# A nanobody against a DUF6968 protein from Hyphomicrobiales

The surface this nanobody covers on a DUF6968 domain-containing protein from Hyphomicrobiales has three parts: a pair of strands near the start of the chain, a loop bearing a proline and an aspartate, and a short helix bearing a tyrosine and glutamines. All structures here are modelled, and each effect reflects how a predicted interface is rated, with nothing measured.

Target sequence: MLIATRILHIITGASRLPCEVRIHAPEHAGRSWKCRYEIDWPDGARSSAGHGMDAVQALTLTLHRIASDLYASPYHQQGALMFDTPGSGYGFPAIGNLRHRLVGQDATDDGK

Starting nanobody: EVQLVESGGGLVQAGGSLRLSCVASGITLKDNILAWYRQPPGNERDWVATILDKGTNYADSVKGRFTVSRDNAKNTLYLQMNSLEPEDTATYYCWDALNKIWGQGTLVTVSS

Backbone model:
Amino acid sequence: MLIATRILHIITGASRLPCEVRIHAPEHAGRSWKCRYEIDWPDGARSSAGHGMDAVQALTLTLHRIASDLYASPYHQQGALMFDTPGSGYGFPAIGNLRHRLVGQDATDDGK
Amino acid sequence: EVQLVESGGGLVQAGGSLRLSCVASGITLKDNILAWYRQPPGNERDWVATILDKGTNYADSVKGRFTVSRDNAKNTLYLQMNSLEPEDTATYYCWDALNKIWGQGTLVTVSS
Repeated sequence: MLIATRILHIITGASRLPCEVRIHAPEHAGRSWKCRYEIDWPDGARSSAGHGMDAVQALTLTLHRIASDLYASPYHQQGALMFDTPGSGYGFPAIGNLRHRLVGQDATDDGK
Repeated sequence: EVQLVESGGGLVQAGGSLRLSCVASGITLKDNILAWYRQPPGNERDWVATILDKGTNYADSVKGRFTVSRDNAKNTLYLQMNSLEPEDTATYYCWDALNKIWGQGTLVTVSS
């Protein structure tokens, strides 16, 4: 079950190509929980999941994985990936080893 | 009307080189994201390389051997393949991310 989406864009020349992030409801995966997500990169959609001891942890870890995937992407490195405005960040919570790479609102430590 | 036509495939010895072409019509290459994919016999299509105005990206398996480029005057995308291996045998496709259009493909066979 799809529970949340965010539309990012990839800027190339005069064009803006949508790049949708989709998050699905956490579900049982044997003795743990799994939260699937997809990122529709223009050169190939990718699916992955966060895993946790319960639904909340699986969801939380999925949000961290999404942040990591966005910042590791070649589109971020090229300055082509955008949410809302260029350089404003992507709005997904990041963990400590990612902090030095964050831009815009993502660099704000308001998620205490 | 958007069309993509690949050419330049053929039989080549391992260690050899080949250049593929993708002639595009109905698009402006500079304002697009274009990619090469390949489909090995009996397998799914695998991403090879992507080009946009901000840069190029390569699959790990082809880095250092393959180079994607474009000629805006001829509206043509190229894939230069060097140091070919039998595992590079596949039908190669170009793909237009803006319009979501595939070419018809060109077969590359690498013999040992």

Residues are numbered sequentially along each chain, without an antibody numbering scheme. At the start, binder D31, N32 and D53 hydrogen-bond to the target's T12 to S15 stretch, while I33 rests on target I10, T12, L17 and P42. Binder Y37, W47 and T50 gather around target D43, and L52, K54 and N57 meet the helix. Each round modifies the reference, meaning the best design so far.

## The CDR1 and CDR2 loops

Round 1 combines K30P and L52V, and predicted binding is about the same. Binder K30 only grazes target T12 and G13, and proline makes no lasting contact. The pose shifts, with V52 lying on target P74 and Y75 where leucine lay on T12 and Y75. Binder D31 loses target A14 and S15, while I33 gains target D43 and Y75 and W47 gains target R46. These exchanges may cancel out, and the reference is unchanged.

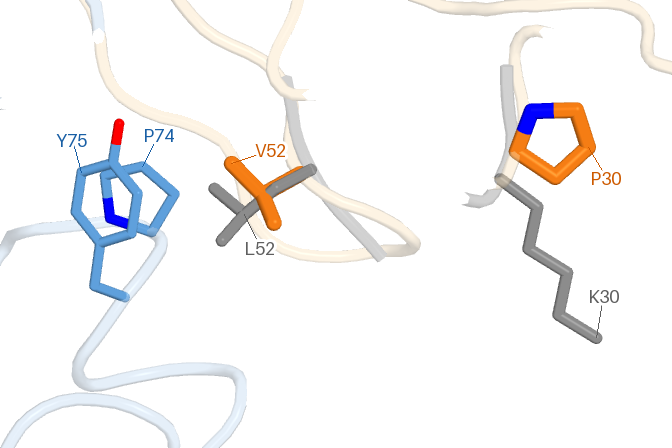
K30P and L52V near target P74 and Y75, with the old binder laid onto the new pose, old side chains gray, new ones orange and target residues blue. In every panel, a dashed line is a polar contact in that particular model; the description keeps to bonds found in a majority of the models.

Round 2 introduces T50G and G55R, and the variant is predicted to bind far more weakly. It has no reliable pose, so its contacts cannot be read. In the reference, binder T50 both touches and hydrogen-bonds to target D43, which glycine has no side chain to do. Binder G55 brushes target Q78, where arginine might be crowded. Either substitution could be responsible.

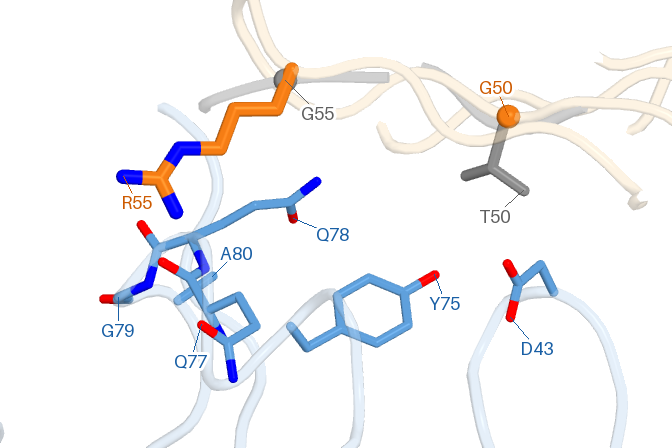
T50G and G55R overlaid on the earlier pose, with target D43, Y75 and Q78.

With K54T and N57H in round 3, predicted binding is much weaker, and the model cannot place the binder with confidence. Binder K54 lies along target Q78, G79 and A80, and N57 touches target P74 and hydrogen-bonds to Q78. Threonine lacks lysine's reach, and a histidine ring may not reproduce the amide's bond, but the two effects cannot be separated here.

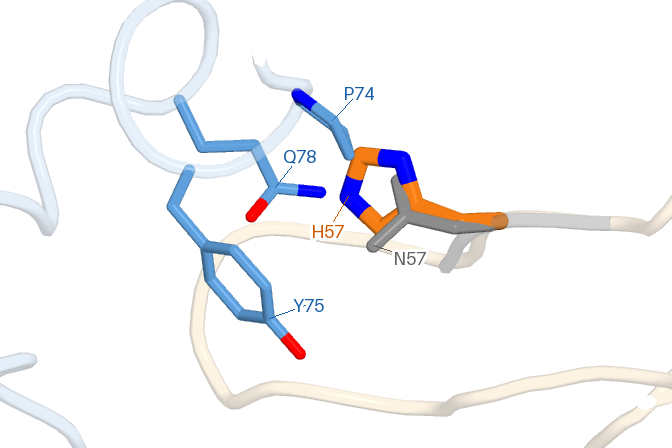
N57H overlaid on the earlier pose, beside target P74, Y75 and Q78.

Round 4 pairs D31F with I33T, giving a design predicted to bind much more weakly. Its placement is uncertain. Phenylalanine cannot make the side-chain hydrogen bond from binder D31 to the backbone of target A14. Threonine offers less nonpolar surface than I33 to target I10, T12, L17 and P42. Both are plausible costs.

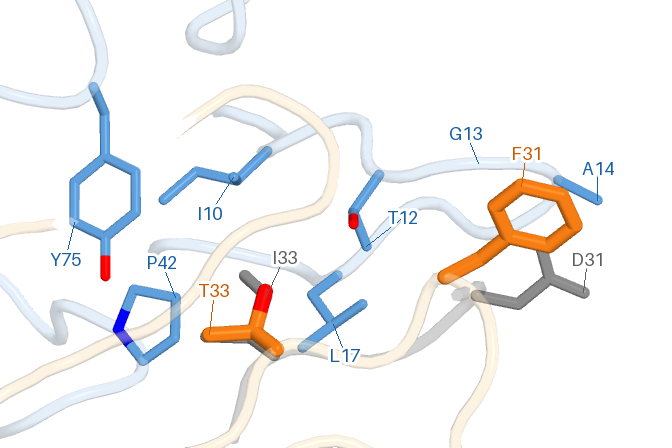
D31F and I33T overlaid on the earlier pose, near target T12, A14, L17 and P42.

In round 5, K54T accompanies N57F, and predicted binding is again far weaker. No dependable pose emerges. Phenylalanine could in principle sit against target P74, but it cannot replace the hydrogen bond from binder N57 to target Q78. Since K54T is shared with round 3, neither round shows what position 57 tolerates on its own.

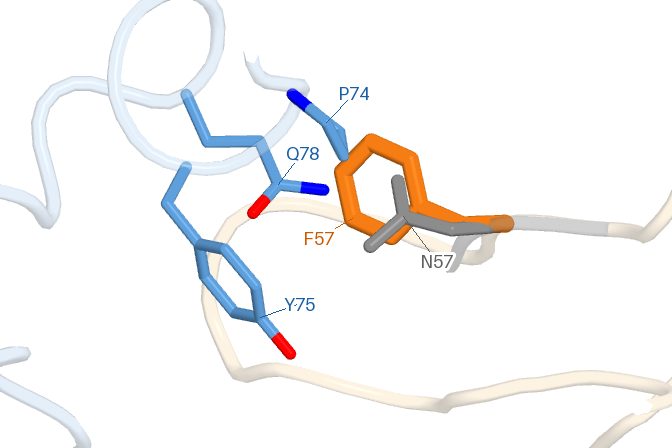
N57F overlaid on the earlier pose, beside target P74, Y75 and Q78.

## The strand-facing edge and the helix

Round 6 makes L98T in CDR3, and the design is predicted to bind more tightly. Binder L98 rests on target L17, whereas the smaller, polar threonine has no persistent partner. The pose shifts: binder D31 releases target A14 and S15, while I33 gains target Y75, W47 gains R46 and T50 gains P74.

Giving up the leucine contact may let the binder settle toward the helix. Round 1 shows several of the same exchanges without a benefit, however, so they are at most part of the explanation. L98T is carried into the reference.

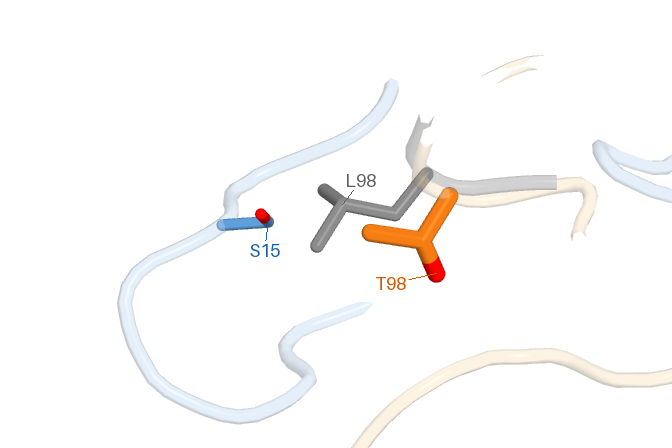
L98T near target S15, with the old binder laid onto the new pose.

D31G, in round 7, makes predicted binding weaker. In the shifted pose, binder D31 only skims target T12 and G13, and glycine has no regular contact. So small a change in contacts does not explain the decline, and the reference keeps its aspartate.

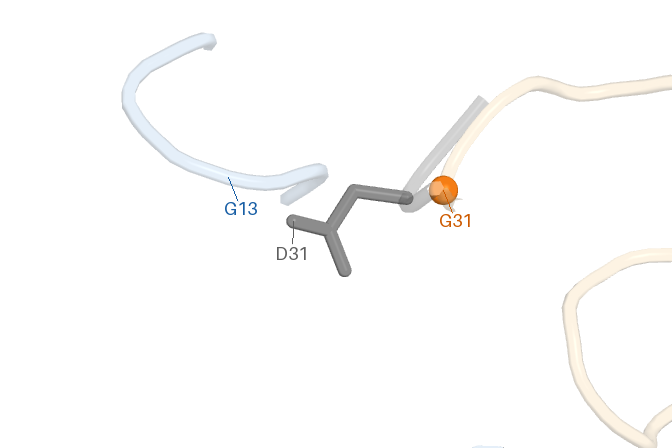
D31G beside target G13.

Round 8 tests L52F, which is predicted to bind far more weakly. Binder L52 sits against target P74, Y75 and Q78, and phenylalanine keeps only the latter two. Binder I33 loses target Y75, and W47 loses both R46 and its hydrogen bond to D43. Meanwhile binder D31 and D53 bond to target T12, and I33 returns to L17. The larger ring seems to push the binder back toward the strands, at a cost not seen with the smaller valine in round 1.

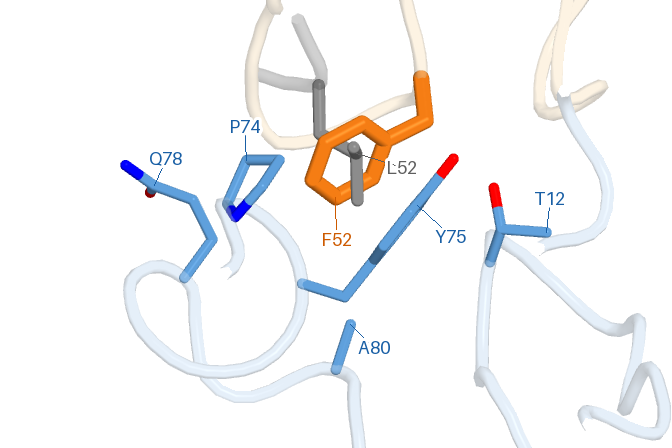
L52F among target T12, P74, Y75 and Q78.

Round 9 brings T98R, and predicted binding becomes much weaker. Binder T98 has no stable contact to lose, yet the arginine variant lacks a trustworthy pose. As threonine also outperforms leucine, this edge may suit a short side chain, though the contacts do not establish why.

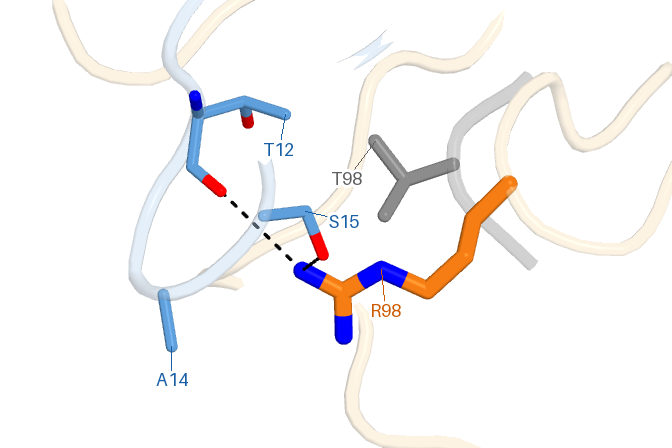
T98R near target T12, A14 and S15.

## Around target Q78 and D43

The K54V variant of round 10 is predicted to bind far more weakly. In the reference, binder K54 lies against target Q78 and hydrogen-bonds to it through its own backbone. Valine retains those backbone atoms, but the variant cannot be positioned reliably. Branching close to the main chain may disfavor the shape this CDR2 turn needs.

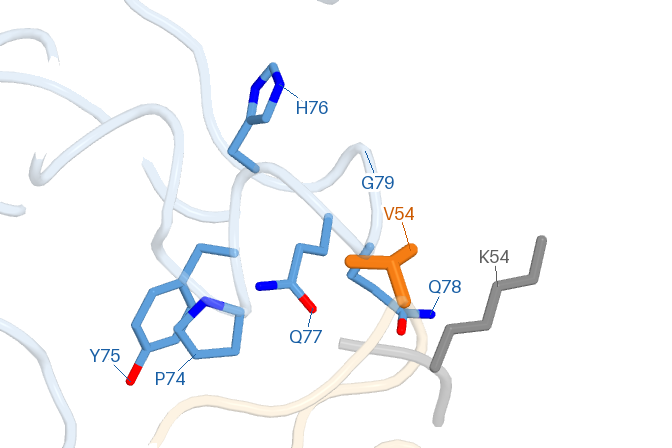
K54V overlaid on the earlier pose, beside target Q77, Q78 and G79.

Round 11 substitutes A97D, with much weaker predicted binding. The methyl group of binder A97 now sits against target D43. Aspartate would add bulk and bring one negative charge up to another, a likely reason why no convincing pose is found.

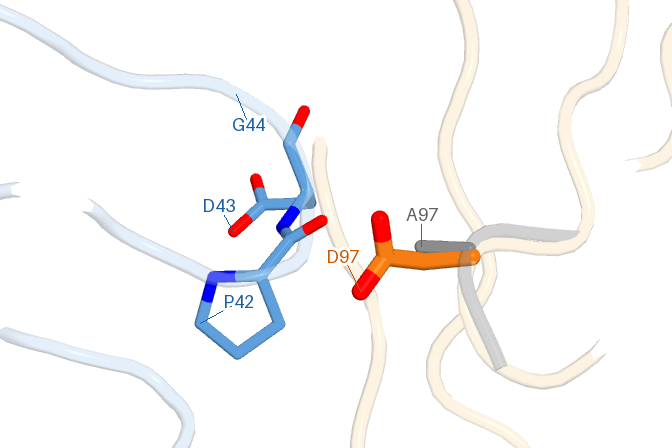
A97D overlaid on the earlier pose, facing target P42, D43 and G44.

For T50Y in round 12, predicted binding is far weaker too, and the complex is poorly defined. Binder T50 hydrogen-bonds to target D43 while fitting against both D43 and P74. Tyrosine also has a hydroxyl, but at the far end of a large ring, so it probably overshoots the aspartate and crowds the site.

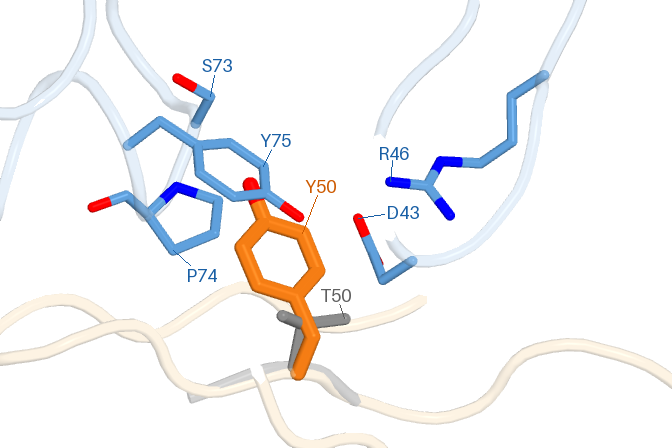
T50Y overlaid on the earlier pose, among target D43, R46, P74 and Y75.

Round 13 joins D53N to A97K, and the pair is predicted to bind much more weakly. The binder's position is left unresolved. Binder D53 bonds to target Q78 through its backbone, which asparagine could in principle still do. Lysine at 97 would complement the charge of target D43, but may be too long for a spot that holds alanine. The loss cannot be assigned to either alone.

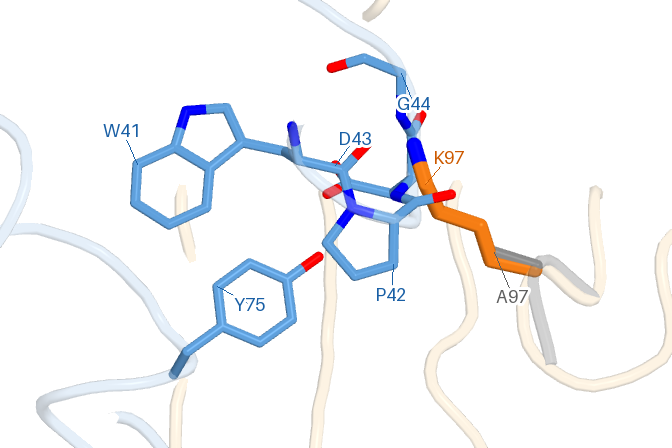
A97K overlaid on the earlier pose, near target P42, D43 and G44.

Round 14 takes K54T by itself, and predicted binding is far weaker. Nothing dependable replaces the pose in which binder K54 touches and hydrogen-bonds to target Q78. Threonine branches at the same carbon as valine, which fits the idea of a disturbed turn, although both also remove lysine's length and charge. This substitution could be enough to account for rounds 3 and 5, though those use an earlier reference.

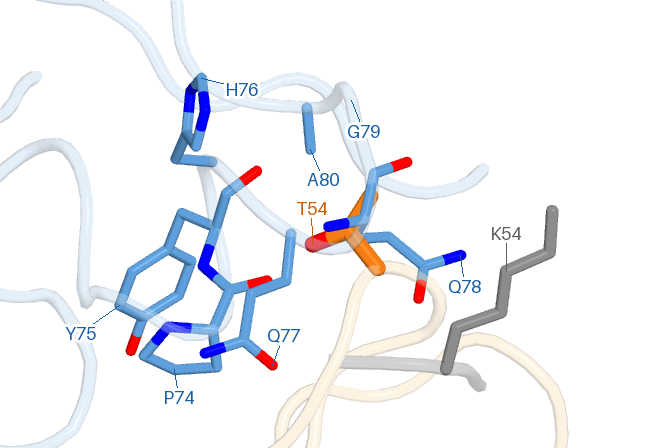
K54T overlaid on the earlier pose, beside target Q77, Q78 and G79.

## The CDR2 turn and CDR1

In round 15, D31G and D53G together give a design predicted to bind more tightly. Binder G31 has no sustained contact, and G53 only brushes target Q78, where D53 made a backbone hydrogen bond. Binder L52 trades target P74 for T12, and G55 loses its backbone bond to target Q78.

These contacts do not explain a gain. Because D31G alone weakens predicted binding on the same reference, the benefit appears to come from D53G, at least alongside G31. Glycine may ease strain in the turn. Both substitutions enter the reference.

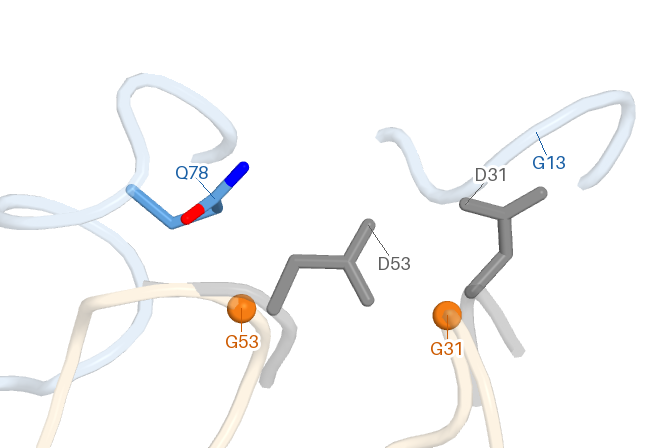
D31G and D53G, with target G13 and Q78.

Round 16 applies K54V to this new reference, and predicted binding is much weaker. Binder K54 now contributes just its backbone bond to target Q78, yet valine again leaves the pose in doubt. This points more to loop conformation or charge than to lost side-chain packing.

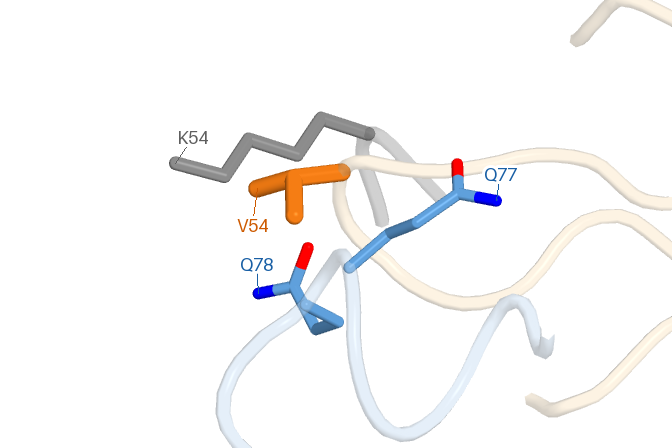
K54V overlaid on the earlier pose, next to target Q77 and Q78.

With G53N in round 17, the design is predicted to bind far more weakly. Binder G53 has only a glancing contact with target Q78, and the asparagine variant has no credible placement. Glycine thus outperforms both aspartate and asparagine alongside G31, perhaps because the turn benefits from its flexibility or small size. Asparagine may also contribute to the loss in round 13.

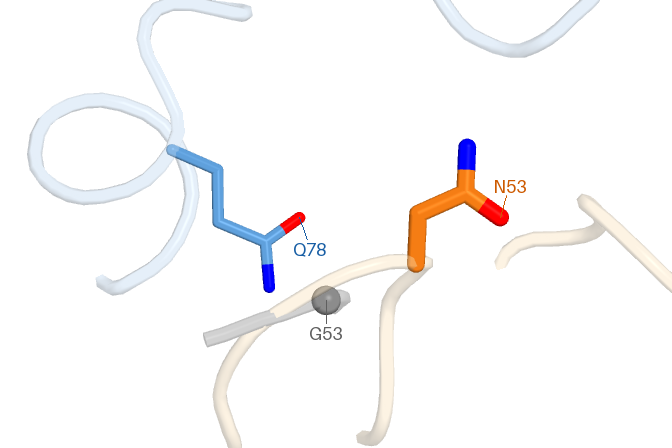
G53N beside target Q78.

Round 18 makes A35I, and predicted binding is much weaker. Binder A35 lies just within reach of target D43, and the model finds no secure pose with isoleucine. A larger nonpolar group probably intrudes on the space where the aspartate meets its hydrogen-bond partners.

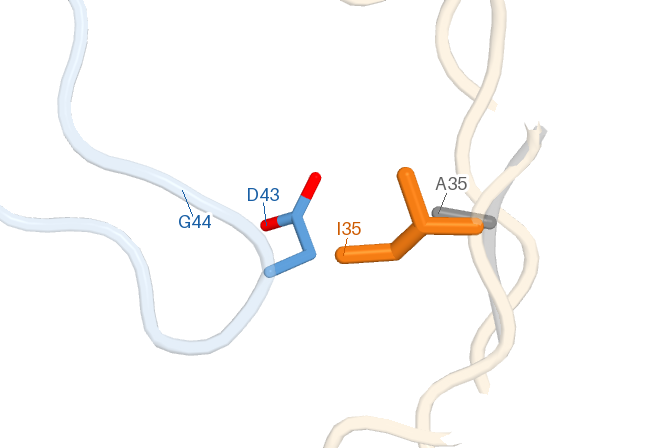
A35I overlaid on the earlier pose, facing target D43 and G44.

I33P, in round 19, is predicted to bind far more weakly. Binder I33 touches target T12, P42, D43 and Y75, linking all three parts of the surface, while the proline variant cannot be docked with confidence. Proline has less reach and no backbone NH, so it may both undo this packing and distort CDR1.

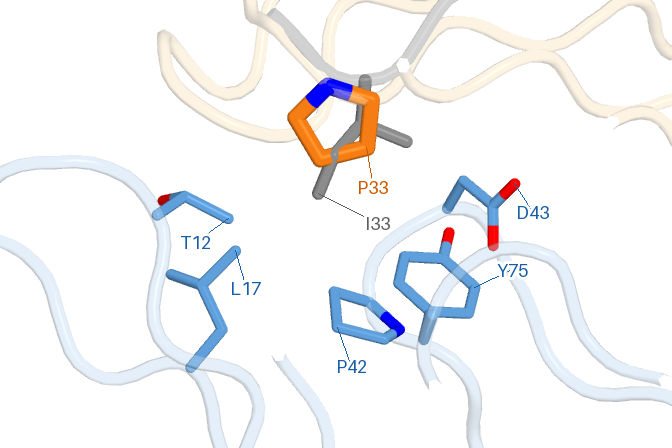
I33P among target T12, P42, D43 and Y75.

## What the target wants from a binder

The best design is the round 15 reference, carrying D31G, D53G and L98T. It is predicted to bind far more tightly than the starting nanobody, with moderate confidence in the modelled interface.

Final nanobody: EVQLVESGGGLVQAGGSLRLSCVASGITLKGNILAWYRQPPGNERDWVATILGKGTNYADSVKGRFTVSRDNAKNTLYLQMNSLEPEDTATYYCWDATNKIWGQGTLVTVSS

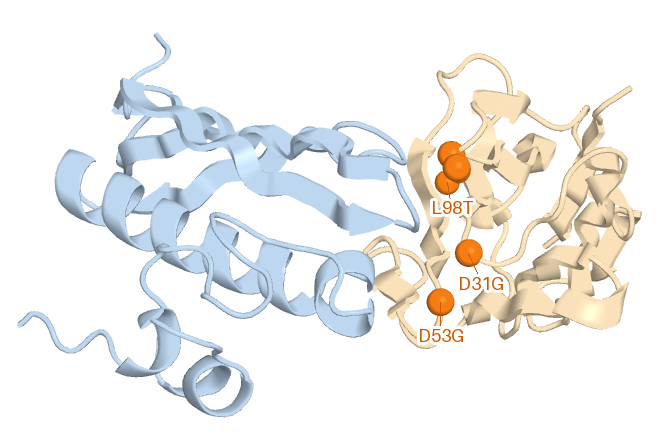
The whole final complex, with the target pale blue, the binder pale orange and side chains that differ from the start as orange spheres.

The predictions favor a close fit around target D43. Binder W47 and T50 hydrogen-bond to this residue, Y37 bonds to its backbone, and W95 and A97 rest against it. A short hydroxyl side chain suits position 50, and alanine suits 35 and 97. Added bulk here, or a negative charge at 97, is disfavored.

They also favor medium-sized aliphatic side chains at binder positions 33 and 52, which share target T12 and Y75. Proline at 33 and phenylalanine at 52 are best avoided. Along the helix, binder K54 and T56 make backbone bonds to target Q78 and Q77, and N57 touches target P74. Lysine is preferred to valine or threonine at 54, and glycine to aspartate or asparagine at 53, with the caution that G53 is only modelled together with G31.

At binder position 98, the predictions prefer threonine to leucine or arginine. The starting contacts with target A14, S15 and L17 appear dispensable, and the favored binder concentrates on the D43 loop and the neighboring helix.